Q: The target is the HTH-type transcriptional regulator SarZ from Paenibacillus.

Target sequence: MGNDNIGSIASSYMQLLPLLYRAMDDPQRGSGGWKAPADITHLQIHILEELYRHEDGIAMTPLSRVIRVSKQQLTPLIAKLEEKGYVGKQAGETDKRLVLLRLTEKGRAMVLERWGGFHASLRVRLERLGDEDRTDLAFAIDKMARILGRLPDPEAEA

Starting minibinder: SASLFALLFSPVGYVFFFIGFKMYRYGGEEALPLIERLAEILSGFTNVEAHRYLDSFERDLDEAEPRKMSREEWIRFFEDEIRRFERLLDEKNR

This is the structural model for those sequences.
């Protein structure tokens, strides 16, 4: 009985998943919205989507932690994405020796295109909610994101 | 907004979400126990390994989708994929 909170959280997450899957599913589009493009892997797509969340850029070390790959594994993935025109590098504002990774316009457009059908479907479903429910949902998602962002990174390298 | 992307914070979460999405799309509620097993299996892999298995799962799925299988046939297909992932984890741990 004592520490049921952790098991309850895990169970609630598993119950949330089908609700999210239904909210994101667009029956008219089939399965195409989540497929990797032919020229890059799912890991590379994951990297691009993470960079989308960092408009001011992110350095290699923190990116490797978020993606949970070693810097040695991340370096060639970034090099290929840069070669394909999806990622660019720039010097940091405060520390000019720091190299920040950012999406190019091409990279940003690709991420937006892949998520475009999802956003349209989600918007339609969210418009069916009342204002109070949308406000509560936005607060809940934001709070969950802040809390989960505090989880420690594993120190394993692959 | 971008808040939904925040639910994909861990490496297994990203891969888990995509594979789980396909399992639920075709298997419905009957796929939920398999999705729970998937979470346990993926926790034993690095993020690089998990993404590699996502790529291979997608290849198997691409071959299966044109068959227009029933829900029951889809559940058996996903059970076979889960067993394959379990074997790969067992081989890794030897």
């Amino acid at each position: 009985m004592g520490n049921d909170n952790i098991g309850s959280i895990a169970s609630s997450y598993m119950q949330l998943l089908p609700l999210l899957y239904r909210a994101m599913d667009d029956p008219q589009r089939g399965s195409g919205g989540w497929k990797a493009p032919a020229d890059i892997t799912h890991l590379q797509i994951h990297i691009l989507e993470e960079l989308y969340r960092h408009e001011d850029g992110i350095a290699m070390t923190p990116l490797s932690r978020v993606i949970r790959v070693s810097k040695q594994q991340l370096t060639p993935l970034i090099a290929k994405l840069e070669e394909k025109g999806y990622v660019g590098k720039q010097a940091g504002e405060t520390d000019k020796r720091l190299v920040l990774l950012r999406l190019t316009e091409k990279g940003r457009a690709m991420v937006l295109e892949r998520w475009g059908g999802f956003h349209a479907s989600l918007r339609v479903r969210l418009e069916r909610l009342g204002d109070e429910d949308r406000t509560d949902l936005a607060f809940a998602i934001d709070k969950m994101a802040r809390i989960l962002g505090r989880l420690p990174d594993p120190e394993a390298e692959a | 907004s971008a808040s939904l992307f925040a639910l994909l914070f861990s490496p297994v979460g990203y891969v888990f979400f995509f594979i789980g999405f396909k399992m639920y799309r075709y298997g419905g509620e009957e796929a939920l126990p398999l999705i729970e097993r998937l979470a346990e299996i993926l926790s034993g892999f690095t993020n690089v390994e998990a993404h590699r298995y996502l790529d291979s799962f997608e290849r198997d799925l691409d071959e299966a989708e044109p068959r227009k299988m029933s829900r029951e046939e889809w559940i058996r297909f996903f059970e076979d994929e889960i067993r394959r992932f379990e074997r790969l984890l067992d081989e890794k741990n030897r």

A: Every structure here is computed, so each effect on binding is a prediction, not a measurement.

Q: Round 1 is Tyr14Arg. The binder's Tyr14, in helix 2, rests on target His46 and hydrogen-bonds to Glu49. Can I order it without losing binding?

A: No, predicted binding drops, and the start remains the parent. The model cannot place this variant reliably, so contacts offer no explanation.

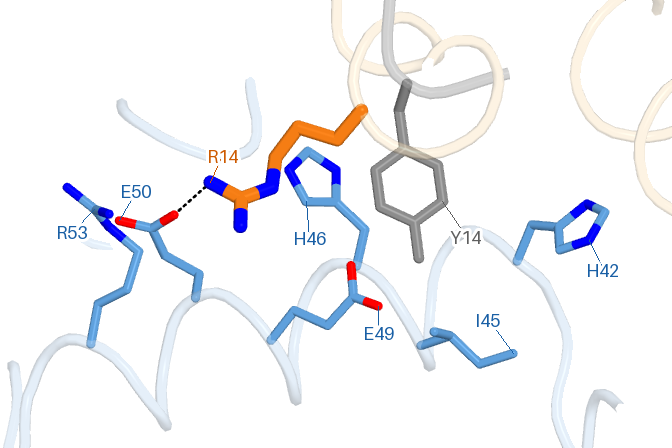
Tyr14Arg, with the old side chain gray, the new one orange, and target residues including His46 and Glu49 blue. These views use one predicted model apiece and draw its polar contacts as dashes; the text follows the consensus of the predictions, so the two can differ.

Q: Round 2, Phe5Tyr/Tyr14Arg, adds a mutation in helix 1, where Phe5 has no consistent target contact. Would the complex be more or less stable?

A: More stable in the prediction, making this the parent. Tyr5 reaches target Ile6, while Arg14 lies against target His46 and forms a salt bridge with Glu49, despite the target's nearby Arg114. Since Tyr14Arg alone fares worse, Tyr5 makes the difference, perhaps by anchoring helix 1.

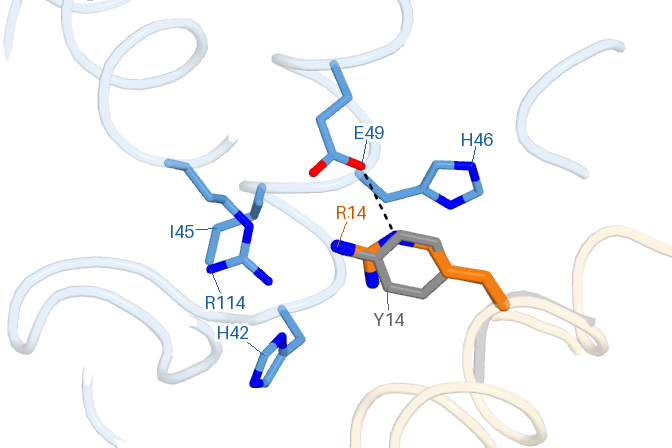
Tyr14Arg beside target His46, Glu49 and Arg114.

Q: Round 3 is Tyr5Leu/Glu58Asp. Tyr5 touches target Ile6; Glu58, in helix 4, touches target Lys35 and hydrogen-bonds to His42 and the Ala36 backbone. Does the binder stick better?

A: Yes, predicted binding improves, and both mutations carry forward. Leu5 spreads across target Ile6, Ile9 and Ala10, a nonpolar patch that plausibly suits leucine. The shorter Asp58 keeps target Lys35 and His42, and binder Glu65 gains a salt bridge to that lysine. Neither mutation can be credited separately.

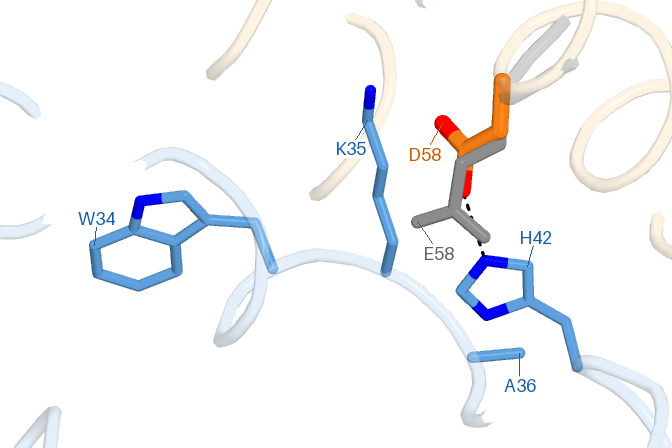
Glu58Asp beside target Lys35, Ala36 and His42.

Q: Round 4 is Phe17Ile/Leu61Trp. Phe17 sits against target Leu17, Tyr21 and Met24, its backbone hydrogen-bonded to Tyr21; Leu61 grazes target Lys35. Is the binder less effective?

A: Yes, far less by prediction, so the parent stays. Ile17 trades those partners for target Trp34, and Trp61 meets target Ser31. Losing the ring at position 17 may leave a hydrophobic gap, though either mutation could be responsible.

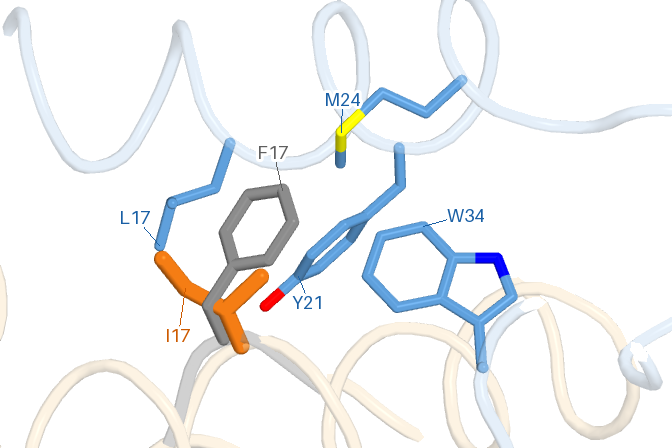
Phe17Ile among target Leu17, Tyr21, Met24 and Trp34.

Q: Round 5 is Phe9Trp, in helix 1, where Phe9 contacts target Leu148 and Leu151. Can I order it without sacrificing binding?

A: Yes, binding is expected to hold steady, though the parent is retained. Trp9 keeps only target Leu151, so the larger ring apparently adds nothing.

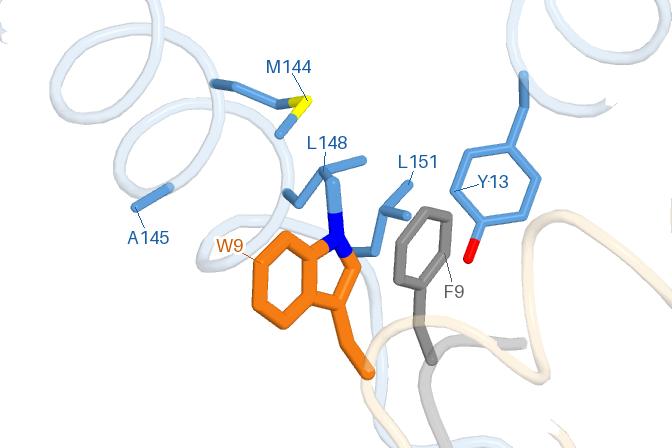
Phe9Trp near target Tyr13, Leu148 and Leu151.

Q: In round 6, Val48Ser replaces a helix 4 residue lying against target Val69. Does the complex gain or lose stability?

A: Modelled stability is about equal, and the parent stands. Ser48 only brushes target Leu43, Val69 and Gln73, suggesting that the valine contact contributes little.

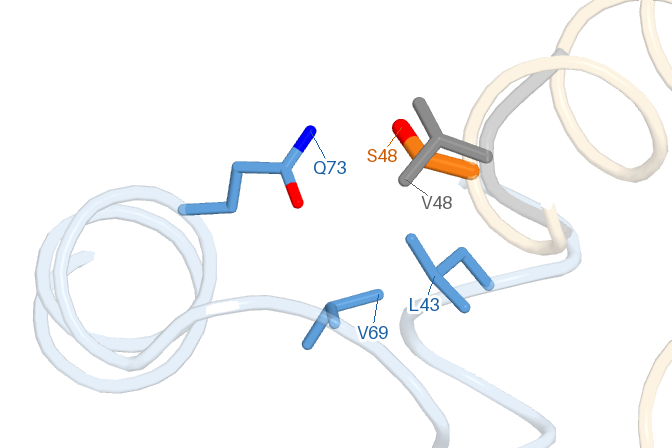
Val48Ser near target Leu43, Val69 and Gln73.

Q: Round 7 is Phe21Trp/Asn47Tyr. Binder Phe21 contacts target Tyr21, Asp25 and Trp34; Asn47 hydrogen-bonds to the target's Ile67 backbone. Does this tighten binding?

A: No, predicted binding is much worse, and neither is kept. Trp21 touches target Tyr21, Met24 and Trp34. Tyr47 touches target Leu43, His46, Ile67 and Val69, exchanging the backbone hydrogen bond for one to His46. The added bulk at either site may disturb the fit.

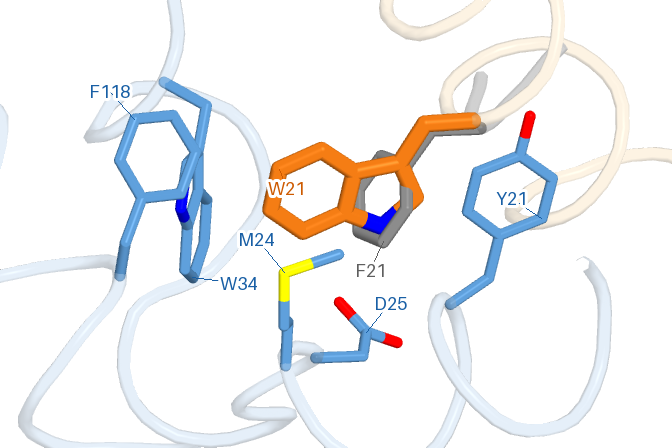
Phe21Trp among target Tyr21, Met24, Asp25 and Trp34.

Q: Round 8 is Leu32Phe/Asn47Tyr. Leu32, in helix 3, touches target Pro18, and Asn47 has its backbone partner. Does the binder lose effectiveness?

A: Yes, the computed loss is large, so the parent stays. Phe32 reaches target Pro18 and Tyr21, and Tyr47 repeats its previous contacts. The shared tyrosine is the suspect, but it is never tested alone.

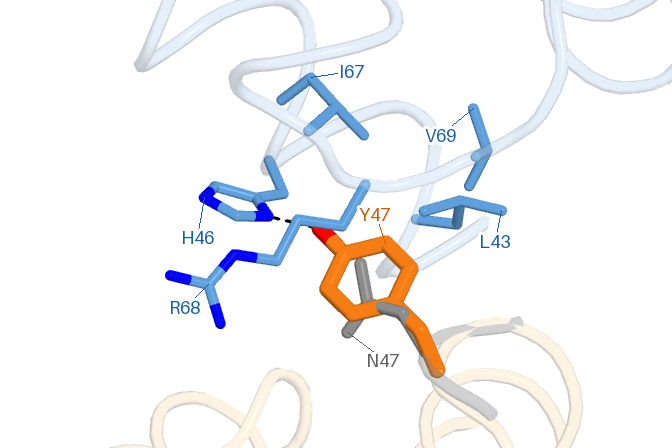
Asn47Tyr among target Leu43, His46, Ile67 and Val69.

Q: Round 9 is Arg14Met/Leu32Val. Arg14 engages target Glu49, His46 and the His42 backbone, while Leu32 meets target Pro18. Is it safe to order?

A: No, binding is predicted to fall, and the pair is dropped. Neither new residue holds a target contact. Methionine cannot form the salt bridge and valine has less reach, so both may contribute.

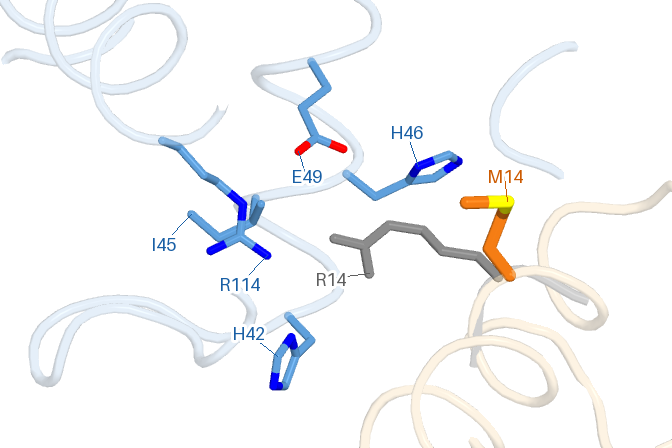
Arg14Met near target His42, His46 and Glu49.

Q: Round 10 is Gly20Ala, in helix 2, where Gly20 just skims target Tyr21. Would the complex be more or less stable?

A: Far less stable in the model, so glycine stays. Ala20 presses on target Tyr21, while binder Phe17 loses its hydrogen bond to that tyrosine and binder Tyr24 loses contact with target Arg22. Even a methyl group may shift how this helix sits.

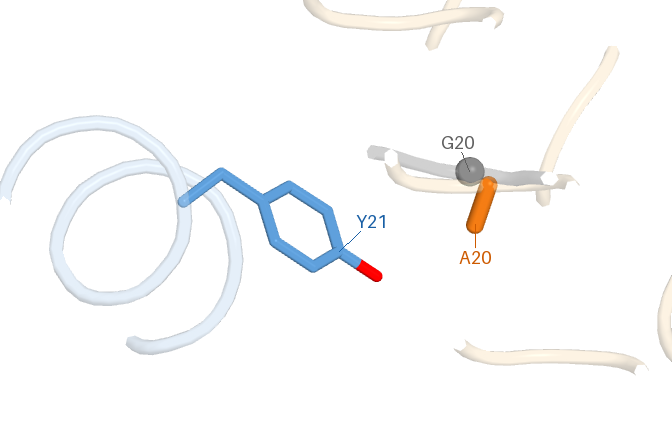
Gly20Ala beside target Tyr21.

Q: Round 11 is Asp58Gly/Glu65Lys. Asp58 contacts target Lys35 and His42; Glu65 pairs with target Lys35 and hydrogen-bonds to Ser31. Does the binder hold on better?

A: No, predicted binding is far worse, and the parent remains. Gly58 has no lasting contact, and Lys65 scarcely reaches target Ser31. Together they probably dismantle the acidic cluster around the target's Lys35, and glycine may also loosen helix 4.

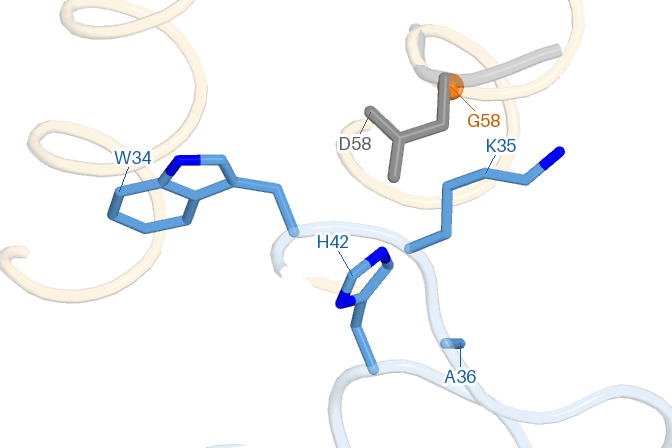
Asp58Gly near target Lys35 and His42.

Q: Round 12 is Phe18Glu/Gly20Ala. Phe18 only grazes target Arg114, as Gly20 does target Tyr21. Does this make the binder less effective?

A: Yes, much less in the prediction, so neither carries forward. Glu18 forms a salt bridge with target Arg114, but this does not rescue Gly20Ala. Ala20 now lacks a steady contact, yet binder Tyr24 again loses target Arg22, consistent with a shifted helix.

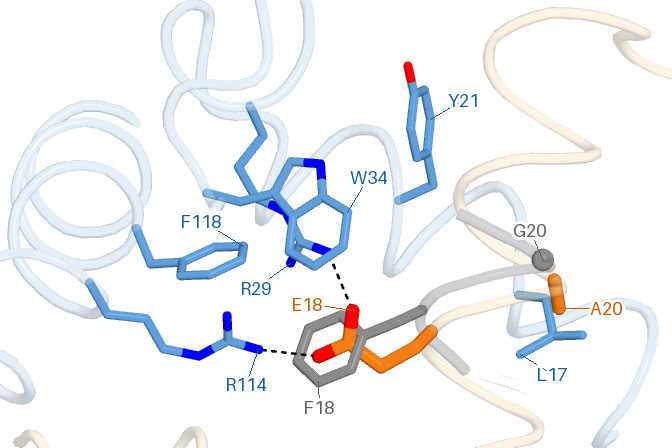
Phe18Glu/Gly20Ala near target Tyr21, Trp34 and Arg114.

Q: Round 13 is Arg25Glu, in helix 2, where binder Arg25 forms a salt bridge with target Asp25. Can I order it and keep binding?

A: No, binding is expected to weaken, so arginine stays. Glu25 puts a negative charge beside the target's aspartate, probably turning attraction into repulsion.

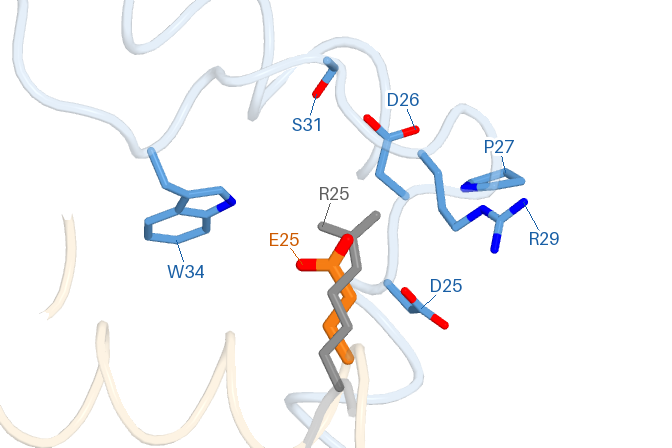
Arg25Glu near target Asp25, Asp26 and Arg29.

Q: Round 14 is Asn47Thr, at the helix 4 residue hydrogen-bonded to the target's Ile67 backbone. Is the complex more or less stable?

A: More stable by prediction, and this becomes the parent. Thr47 hydrogen-bonds to the backbones of target Ile67 and Arg68 and nestles against Ile67 and Val69. Its hydroxyl and methyl groups seem to serve both needs without tyrosine's bulk.

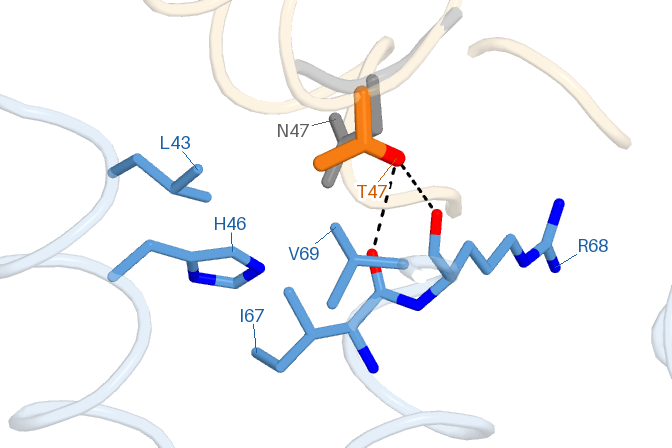
Asn47Thr beside target Ile67, Arg68 and Val69.

Q: Round 15 is Arg14Glu/Glu65Arg. Arg14 pairs with target Glu49, and Glu65 with target Lys35. Does the binder stick better?

A: No, modelled binding worsens, and the parent is unchanged. Glu14 hydrogen-bonds to target His46 but sits near the like-charged Glu49, while Arg65 keeps only the hydrogen bond to target Ser31. The lost salt bridges are the likely cause, though their shares are unknown.

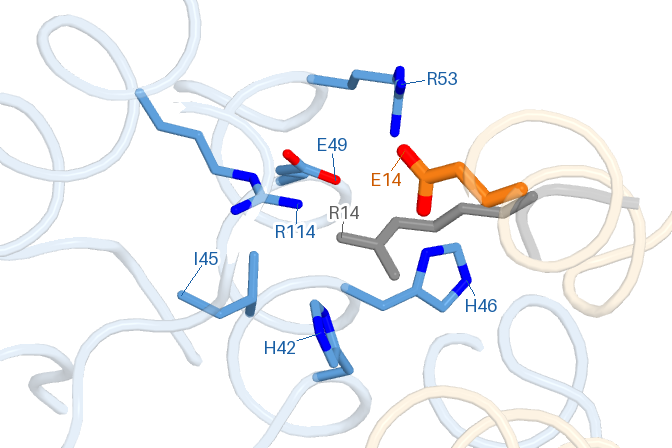
Arg14Glu near target His46, Glu49 and Arg114.

Q: Round 16 is Tyr24Phe. Binder Tyr24 lies against target Pro18, Tyr21 and Arg22, and hydrogen-bonds to that arginine. Is the binder less effective?

A: No, it is predicted to be about equally effective, and the parent stays. Phe24 keeps the same neighbours without the hydrogen bond, suggesting that the hydroxyl is dispensable.

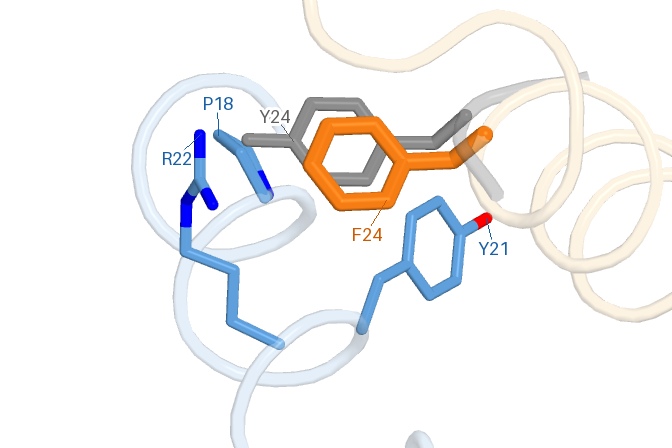
Tyr24Phe beside target Pro18, Tyr21 and Arg22.

Q: Which design ranks best overall?

A: The round 14 design, carrying Phe5Leu/Tyr14Arg/Asn47Thr/Glu58Asp. It is predicted to bind far better than the start, with a confidently modelled interface.

Its sequence: SASLLALLFSPVGRVFFFIGFKMYRYGGEEALPLIERLAEILSGFTTVEAHRYLDSFDRDLDEAEPRKMSREEWIRFFEDEIRRFERLLDEKNR

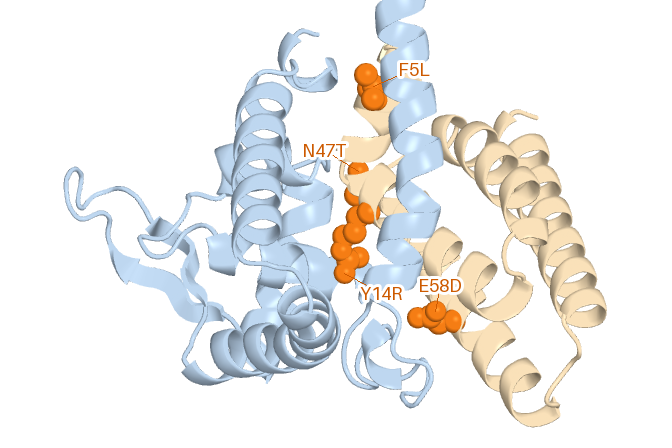
The final complex, with the target pale blue, the binder pale orange, and side chains that differ from the start as orange spheres.

Q: What does this target want from a binder?

A: The predictions favor nonpolar residues on helix 1, with Leu5 against target Ile9 and Ala10, and Phe9 against target Tyr13 and Leu148. On helix 2, they favor rings at positions 17, 21 and 24 around target Tyr21, with glycine at 20. Binder position 47 does best with a compact hydrogen-bonding threonine.

They also favor complementary charges: binder Arg14 and Arg25 facing target Glu49 and Asp25, and binder Asp58, Asp62 and Glu65 around target Lys35. Binder positions 9, 24 and 48 tolerate the substitutions tried. The predictions argue against reversing those charges or adding a side chain at 20 and, less certainly because the mutations come in pairs, against removing the ring at 17 or adding bulk at 21 or 47.